# Mutating a nanobody against a Bacillota ribosome-associated protein

Target, a ribosome-associated protein from Bacillota (possibly one domain of it): MKVSETQVSITTEYIKLEALLKHAGISETGGQAKTMIQGGEVQVNGEVCLQRGKKIRPGDSIMVAGRKYVVR

Starting nanobody (VHH): DVQLVESGGGLVQAGGSLRLSCAASGFTFSSDAIYWGRQAPGKGREWVSGISTGGTSTAYASSVKGRFTISRDNAKNTLYLQMNNLKPEDTALYYCAKERDGVDDYSSPDEQNYWGQGTQVTVSS

Predicted complex (target, then binder):
């Protein structure tokens, strides 16, 4: 059994990774999101991503704290 | 004022090695992930490698994996890029970068980063 998977909807062409963490309720603040991302705690499509400004589009997924979020 | 100053570039034969340095000031270096990018003549900027705040996580573009090694020394506020087995296609202006704080809008990568002025690496065949 895999870790839970959550769908996250966006209405724009893309959302930046930092904003996505806040949008999805994974972090409460930009500072918390920065610490998670730049500490190496976040993966995008299976690879560590250190860029807060990484553009995330529908179909991309992120992994944080053992939870998978699929953007749609 | 955030400042990022690269050094260590030069002319080198294919198969050779260079070590780049990036001296950082004007911010708490240990609190930011830092990365290297490059720009070849007539081409757009290319992300090369990044390193986490503590130095425990690293990432590389596929074109440089196994040849380049990123590292940092937080006590000296310095970022490094060890480049081995250099190829002519590695010829570029190399710069270090960090993301700005507090940017909420969906701005371009150029607006969201502080950039160094770069150090030229030229690899001859």
């Amino acid at each position: 059994m895999k870790v839970s998977e959550t769908q996250v909807s966006i209405t724009t062409e893309y959302i930046k990774l930092e904003a996505l963490l806040k949008h999805a309720g994974i972090s409460e603040t930009g500072g918390q999101a920065k610490t998670m991302i730049q500490g190496g705690e976040v993966q995008v499509n299976g690879e560590v991503c250190l860029q807060r400004g990484k553009k995330i589009r529908p179909g991309d997924s992120i992994m944080v704290a053992g939870r998978k979020y699929v953007v749609r | 004022d955030v400042q990022l100053v690269e050094s260590g570039g030069g002319l080198v034969q294919a198969g050779g090695s260079l070590r780049l340095s990036c001296a950082a000031s004007g911010f708490t270096f240990s609190s930011d992930a830092i990365y290297w990018g490059r720009q070849a003549p007539g081409k757009g900027r290319e992300w090369v490698s990044g390193i986490s705040t503590g130095g425990t996580s690293t990432a590389y573009a596929s074109s440089v994996k196994g040849r380049f090694t990123i590292s940092r020394d937080n006590a000296k506020n310095t970022l490094y890029l060890q480049m081995n087995n250099l190829k002519p296609e590695d010829t570029a202006l190399y710069y270090c970068a960090k993301e700005r704080d507090g940017v909420d809008d969906y701005s371009s990568p150029d607006e969201q980063n502080y950039w160094g002025q770069g150090t030229q690496v030229t690899v001859s065949s």

The site combines the target's helical residues Lys34, Gln38 and Gly39 with loops around Lys16 and Leu50 to Gly53. Initially, binder Ala33, Thr53 and Glu99 hydrogen-bond to target Gln38, while binder Asp32 and Asp101 form salt bridges with target Lys34. Numbering runs sequentially along each chain and follows no antibody scheme.

All structures and binding outcomes here are predictions, with no experimental measurements behind them.

## p.Ser57Tyr, p.Val103Leu and p.Tyr106Asp

Binder Ser57 in CDR2 grazes target Gly39, Gly40, Val48 and Leu50. In CDR3, Val103 brushes target Glu18, and Tyr106 target Lys16. Against the starting design, the first incumbent, this mutant is predicted to bind far more weakly. It has no reliable pose, and this comparison cannot separate the mutations.

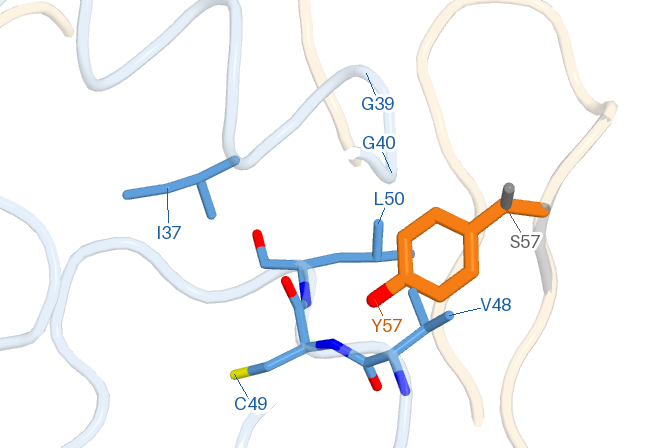
p.Ser57Tyr laid onto the incumbent's pose near target Gly39, Gly40, Val48 and Leu50, with the old side chain gray, the new orange and the target blue. Dashes in these pictures mark polar contacts in a single prediction; some don't hold up in repeat predictions, and the text doesn't count them.

## p.Ser57Tyr

Binder Ser57, lightly touching that same patch, now changes alone. Predicted affinity is sharply down. Again no dependable pose emerges, suggesting that the bulky ring is enough to unsettle this interface.

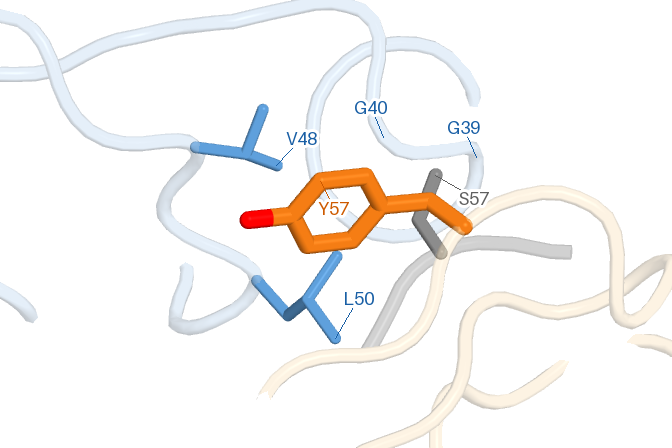
p.Ser57Tyr beside target Gly39, Gly40, Val48 and Leu50.

## p.Tyr35Asn, p.Gly50Ile and p.Tyr106Phe

Binder Tyr35 (CDR1), Gly50 (CDR2) and Tyr106 skim target Gln51, Leu50 and Lys16, respectively. Modelled affinity is compromised, and the incumbent stays.

Binder Ile50 and Ser52 pack against target Leu50, and CDR3 gains contacts with target Lys16, but Asn35 and Phe106 find no steady partner. Binder Glu99 loses its packing on target Gln51 and its bond to the Gly53 backbone, which may outweigh the gains.

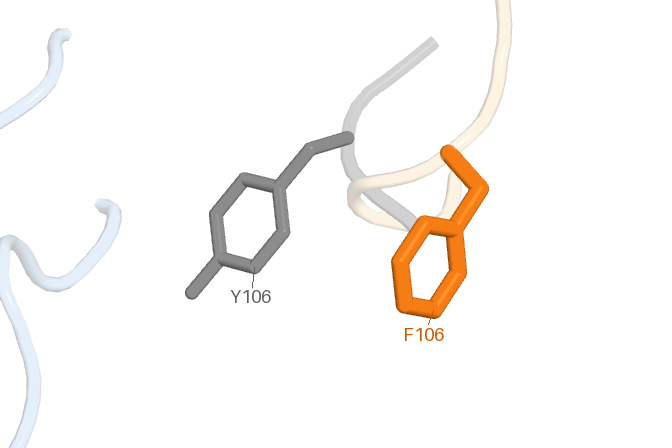
p.Tyr106Phe, with the old binder laid onto the new pose and no target residue close enough to draw.

## p.Glu99Gln and p.Gln112Asp

In CDR3, Glu99 hydrogen-bonds to target Gln38 and the backbone of Arg52 and Gly53, and lies against Gln51 and Arg52. Binder Gln112 just reaches target Lys16 and Gly53. Here the pair greatly lowers predicted binding. No trustworthy pose remains. Losing a carboxylate suited to backbone NH groups is a plausible cause, though neither mutation is tested alone.

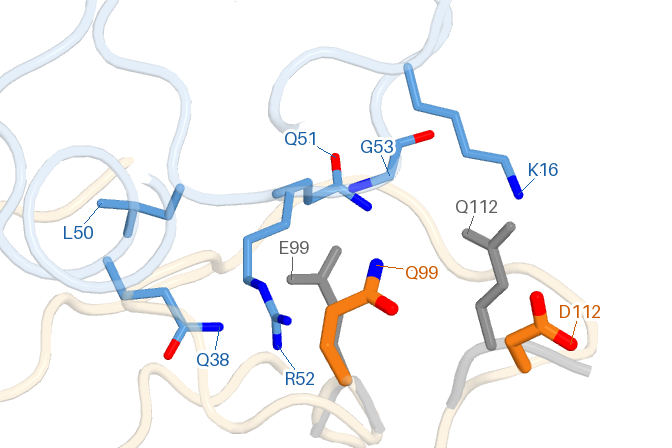
p.Glu99Gln and p.Gln112Asp laid onto the incumbent's pose, with target Lys16, Gln38 and Leu50 to Gly53.

## p.Ser57Asn, p.Asp105Tyr and p.Gln112Tyr

Binder Ser57 skirts the target patch around Gly40, while Asp105 and Gln112 in CDR3 graze target Lys16. The combination weakens computed binding. All three side chains grow, so crowding is possible, but the pose is too uncertain to tell.

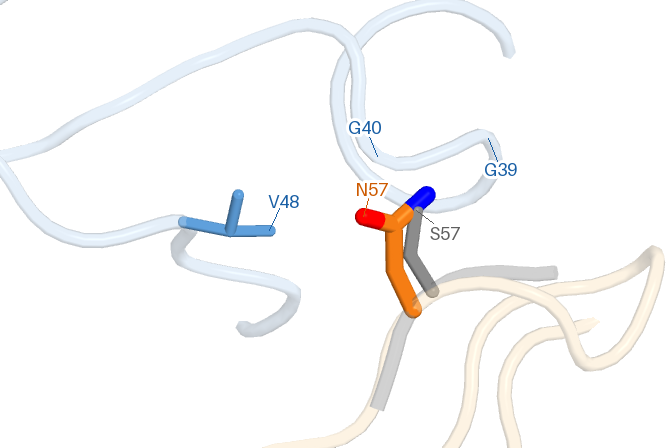
p.Ser57Asn beside target Gly39, Gly40 and Val48.

## p.Arg100Lys, p.Asp105Pro and p.Gln112Asp

These CDR3 residues make only glancing contacts: Arg100 with target Arg52, Asp105 with target Lys16, and Gln112 with target Lys16 and Gly53. For this binder, the trio helps predicted binding, and the mutant becomes the incumbent.

Binder Asp112 forms a salt bridge with target Lys16, which also gains hydrogen bonds from binder Ser107 and the Asp104 backbone. Pro105 brushes target Tyr14 and Lys16. The backbones of binder Lys100 and Asp101 bond to target Arg52, although Asp101 gives up its salt bridges to target Lys34 and Arg52. The loop seems to settle better around Lys16 and Arg52, but no single mutation can take the credit.

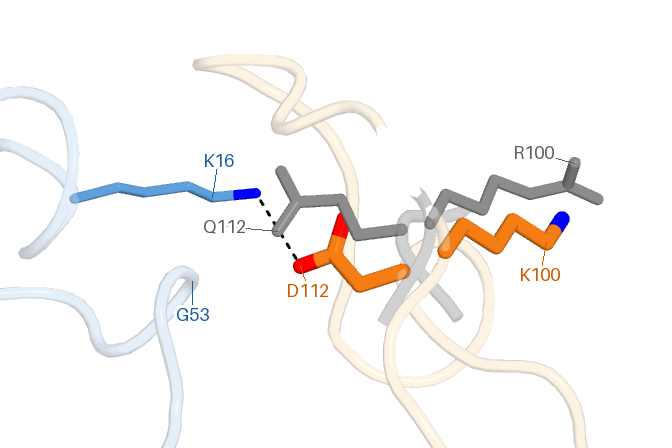
p.Gln112Asp and p.Arg100Lys with target Lys16 and Gly53.

## p.Ser57Tyr on the new incumbent

Binder Ser57 still sits at the edge of target Gly39, Gly40, Val48 and Leu50. Compared with the incumbent, the mutant is expected to bind more weakly. Tyr57 packs against target Gly40 and Val48, but binder Asp101 loses its backbone bond to target Arg52. Accommodating the ring may shift the binder at CDR3's expense.

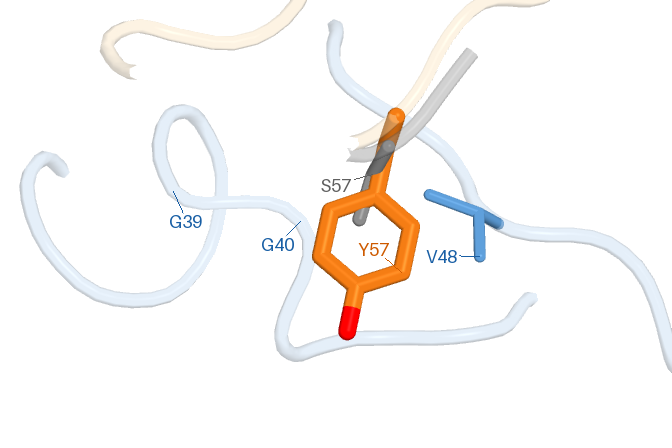
p.Ser57Tyr with target Gly39, Gly40 and Val48.

## p.Asp104Pro

Asp104 in CDR3 bonds through its backbone to target Lys16. Predicted affinity is about flat, so the incumbent stays. Proline keeps the bond, suggesting that the carboxylate is dispensable.

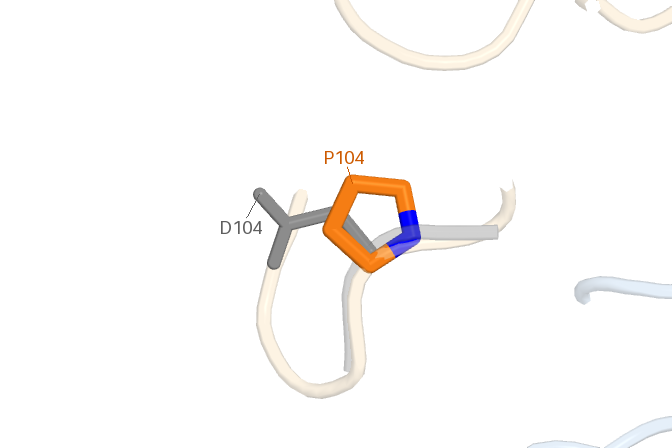
p.Asp104Pro, with no target residue near enough to draw.

## p.Gly54Ser

Gly54 in CDR2 has no lasting target contact. Modelled affinity is essentially unaltered, and the mutation is not kept. Serine finds no partner either, which probably explains the indifference.

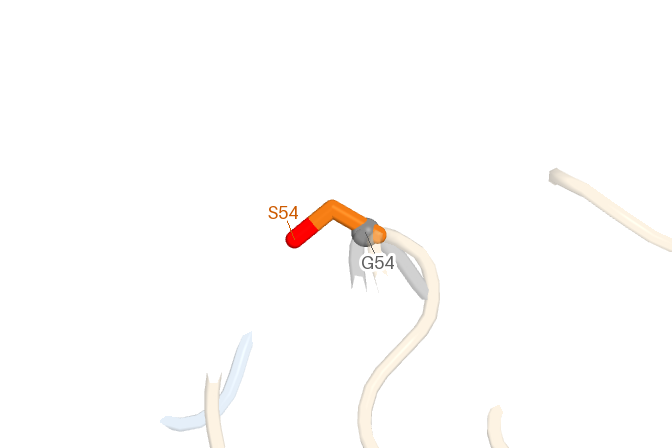
p.Gly54Ser, with no target residue in drawing range.

## p.Tyr35Arg

In the current incumbent, binder Tyr35 rests on target Leu50 and Gln51 and hydrogen-bonds to the Leu50 backbone. Here the mutation lowers predicted binding steeply. No reliable pose results. A flexible, charged arginine probably cannot replace the ring's packing, and may be unwelcome at a site rich in basic residues.

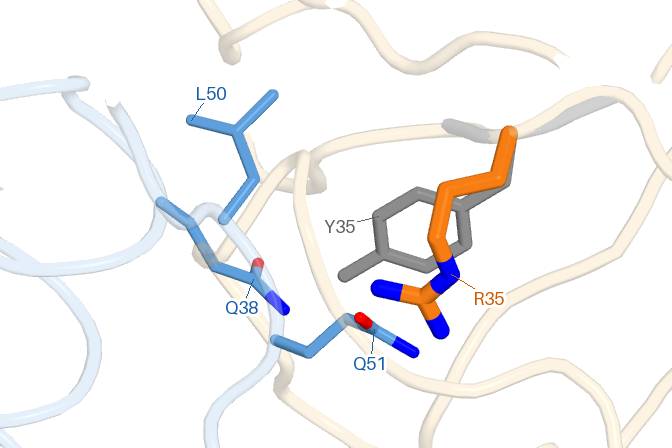
p.Tyr35Arg laid onto the incumbent's pose, with target Gln38, Leu50 and Gln51.

## p.Val103Leu and p.Tyr106Asp

Binder Val103 now packs against target Lys16, Glu18 and Arg52, while Tyr106 grazes target Tyr14 and Lys16. The pair improves computed binding and is carried forward.

Leu103 packs only on target Arg52, and Asp106 remains peripheral, so the contacts do not explain the gain. An added negative charge near target Lys16 might contribute. Both mutations were in the first mutant, where p.Ser57Tyr was probably the liability.

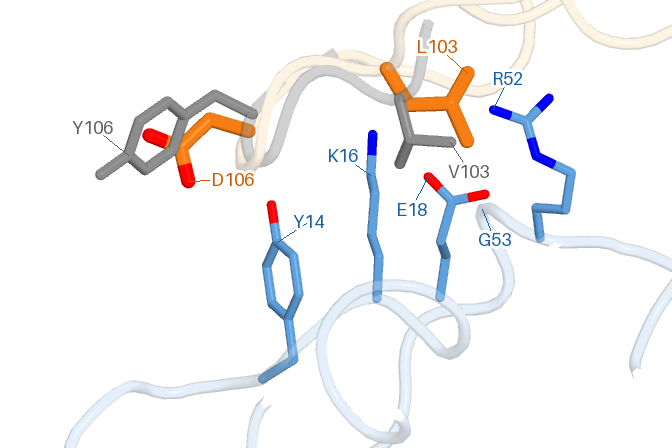
p.Val103Leu and p.Tyr106Asp with target Tyr14, Lys16, Glu18, Arg52 and Gly53.

## p.Leu103Trp

Binder Leu103 leans on target Arg52. For this binder, tryptophan hinders predicted binding. It spreads across target Lys16, Arg52 and Gly53, but its rigid bulk may fit this polar region less comfortably than leucine does.

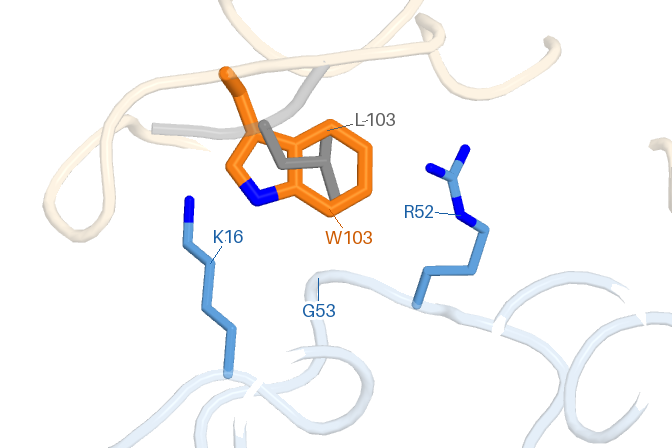
p.Leu103Trp with target Lys16, Arg52 and Gly53.

## p.Pro109Glu

Pro109 in CDR3 makes no consistent target contact. Mutant and incumbent are predicted to bind about equally, so proline stays. Glu109 only brushes target Gln51, probably too lightly to matter.

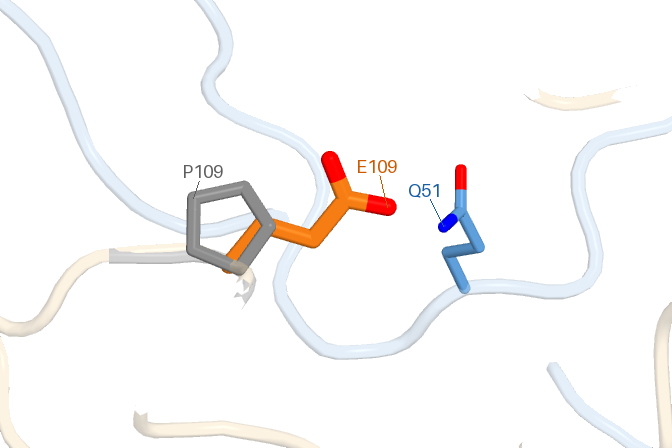
p.Pro109Glu near target Gln51.

## p.Gly102Ile

Gly102 in CDR3 makes marginal contact with target Arg52. Predicted affinity is up, and the mutation is kept. Ile102 touches that arginine just as faintly, so contacts offer no explanation. Replacing glycine may restrict the loop's motion.

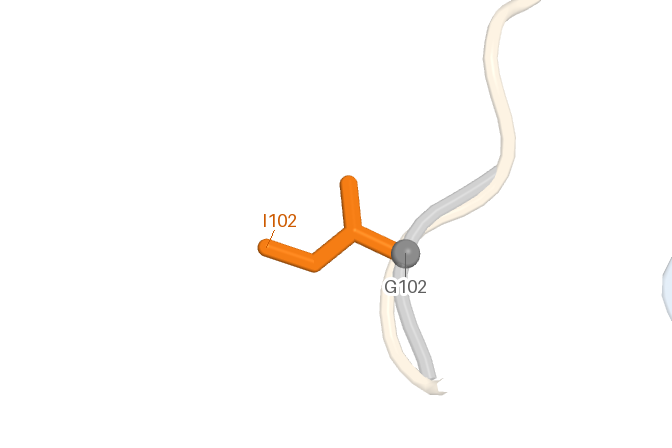
p.Gly102Ile, with no target residue close enough to show.

## p.Asp104Pro beside Ile102 and Leu103

Binder Asp104 retains its backbone bond to target Lys16, but its neighbours have changed. This time modelled affinity is improved, and the mutant becomes the incumbent. Pro104 makes the same bond. Since the mutation was neutral earlier, proline's rigidity may pay off only in the altered loop.

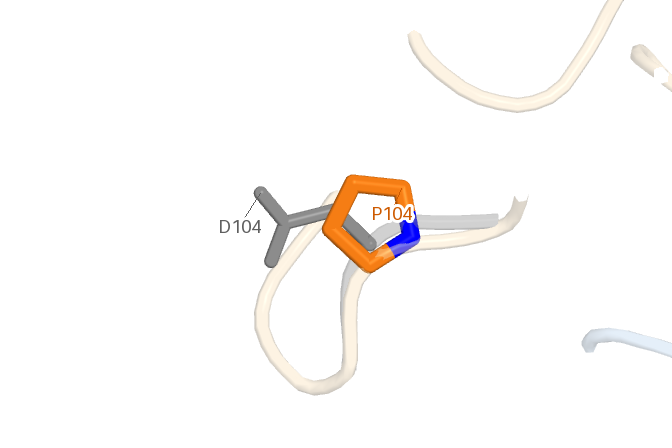
p.Asp104Pro, with no target residue within drawing distance.

## p.Ala33Leu

Ala33 in CDR1 sits against target Gln38 and bonds to it through the backbone. Here leucine lowers expected binding severely.

Leu33 packs on target Gln38 and Leu50, and binder Asp32 gains a bond to Gln38. However, position 33 loses its backbone bond, and binder Tyr35 loses its hold on target Leu50 and Gln51. The larger side chain probably wedges that tyrosine away.

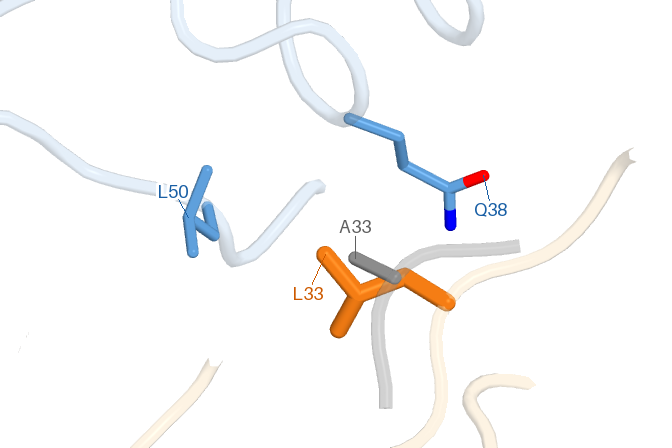
p.Ala33Leu with target Gln38 and Leu50.

## p.Pro104Gln

The backbone of binder Pro104 bonds to target Lys16. Glutamine weakens predicted binding, so proline stays. The bond persists with aspartate, proline and glutamine alike, so the difference more likely lies in loop shape.

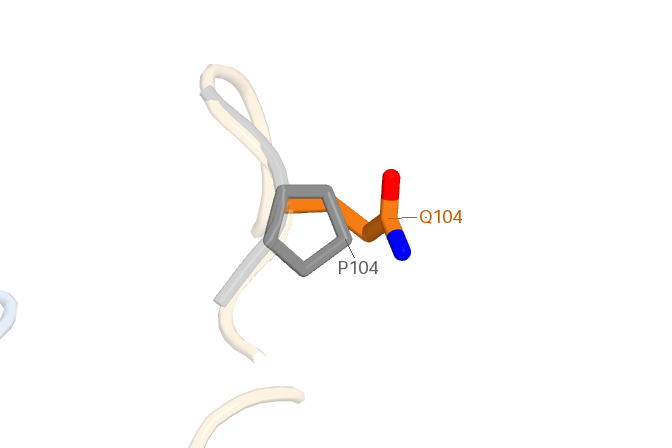
p.Pro104Gln, with no target residue near enough to show.

## The final design and what the target wants

The best design carries p.Arg100Lys, p.Gly102Ile, p.Val103Leu, p.Asp104Pro, p.Asp105Pro, p.Tyr106Asp and p.Gln112Asp, all in CDR3. It is predicted to bind far better than the start, with a confidently modelled interface.

Final sequence: DVQLVESGGGLVQAGGSLRLSCAASGFTFSSDAIYWGRQAPGKGREWVSGISTGGTSTAYASSVKGRFTISRDNAKNTLYLQMNNLKPEDTALYYCAKEKDILPPDSSPDEDNYWGQGTQVTVSS

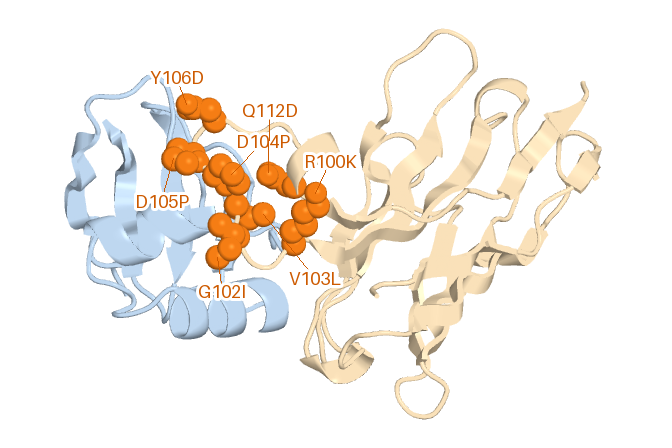
The final complex, with the target pale blue, the binder pale orange and side chains that differ from the start as orange spheres.

The predictions favor a binder that holds target Gln38 with a small Ala33, Thr53, an aromatic Tyr35 and an acidic Glu99, the last two also gripping the target's Leu50 to Gly53 loop. Complementary charges surround this core: binder Asp32, Asp112 and framework Lys65 meet target Lys34, Lys16 and Glu47, respectively. Framework Trp47 packs against target Gln51, and binder Ser52 against target Gly39.

Much of CDR3 binds through its backbone, with positions 100 and 101 engaging target Arg52, 104 and 107 target Lys16, and 105 target Tyr14. The favored loop combines Ile102, a medium-sized aliphatic Leu103, prolines at 104 and 105, and Asp106.

The substitutions tried at binder positions 54 and 109 make little predicted difference. The predictions argue against bulk at 33 and 57, tryptophan at 103, glutamine at 104, arginine at 35 and probably neutralizing Glu99. Extra packing is a poor trade when it costs established hydrogen bonds.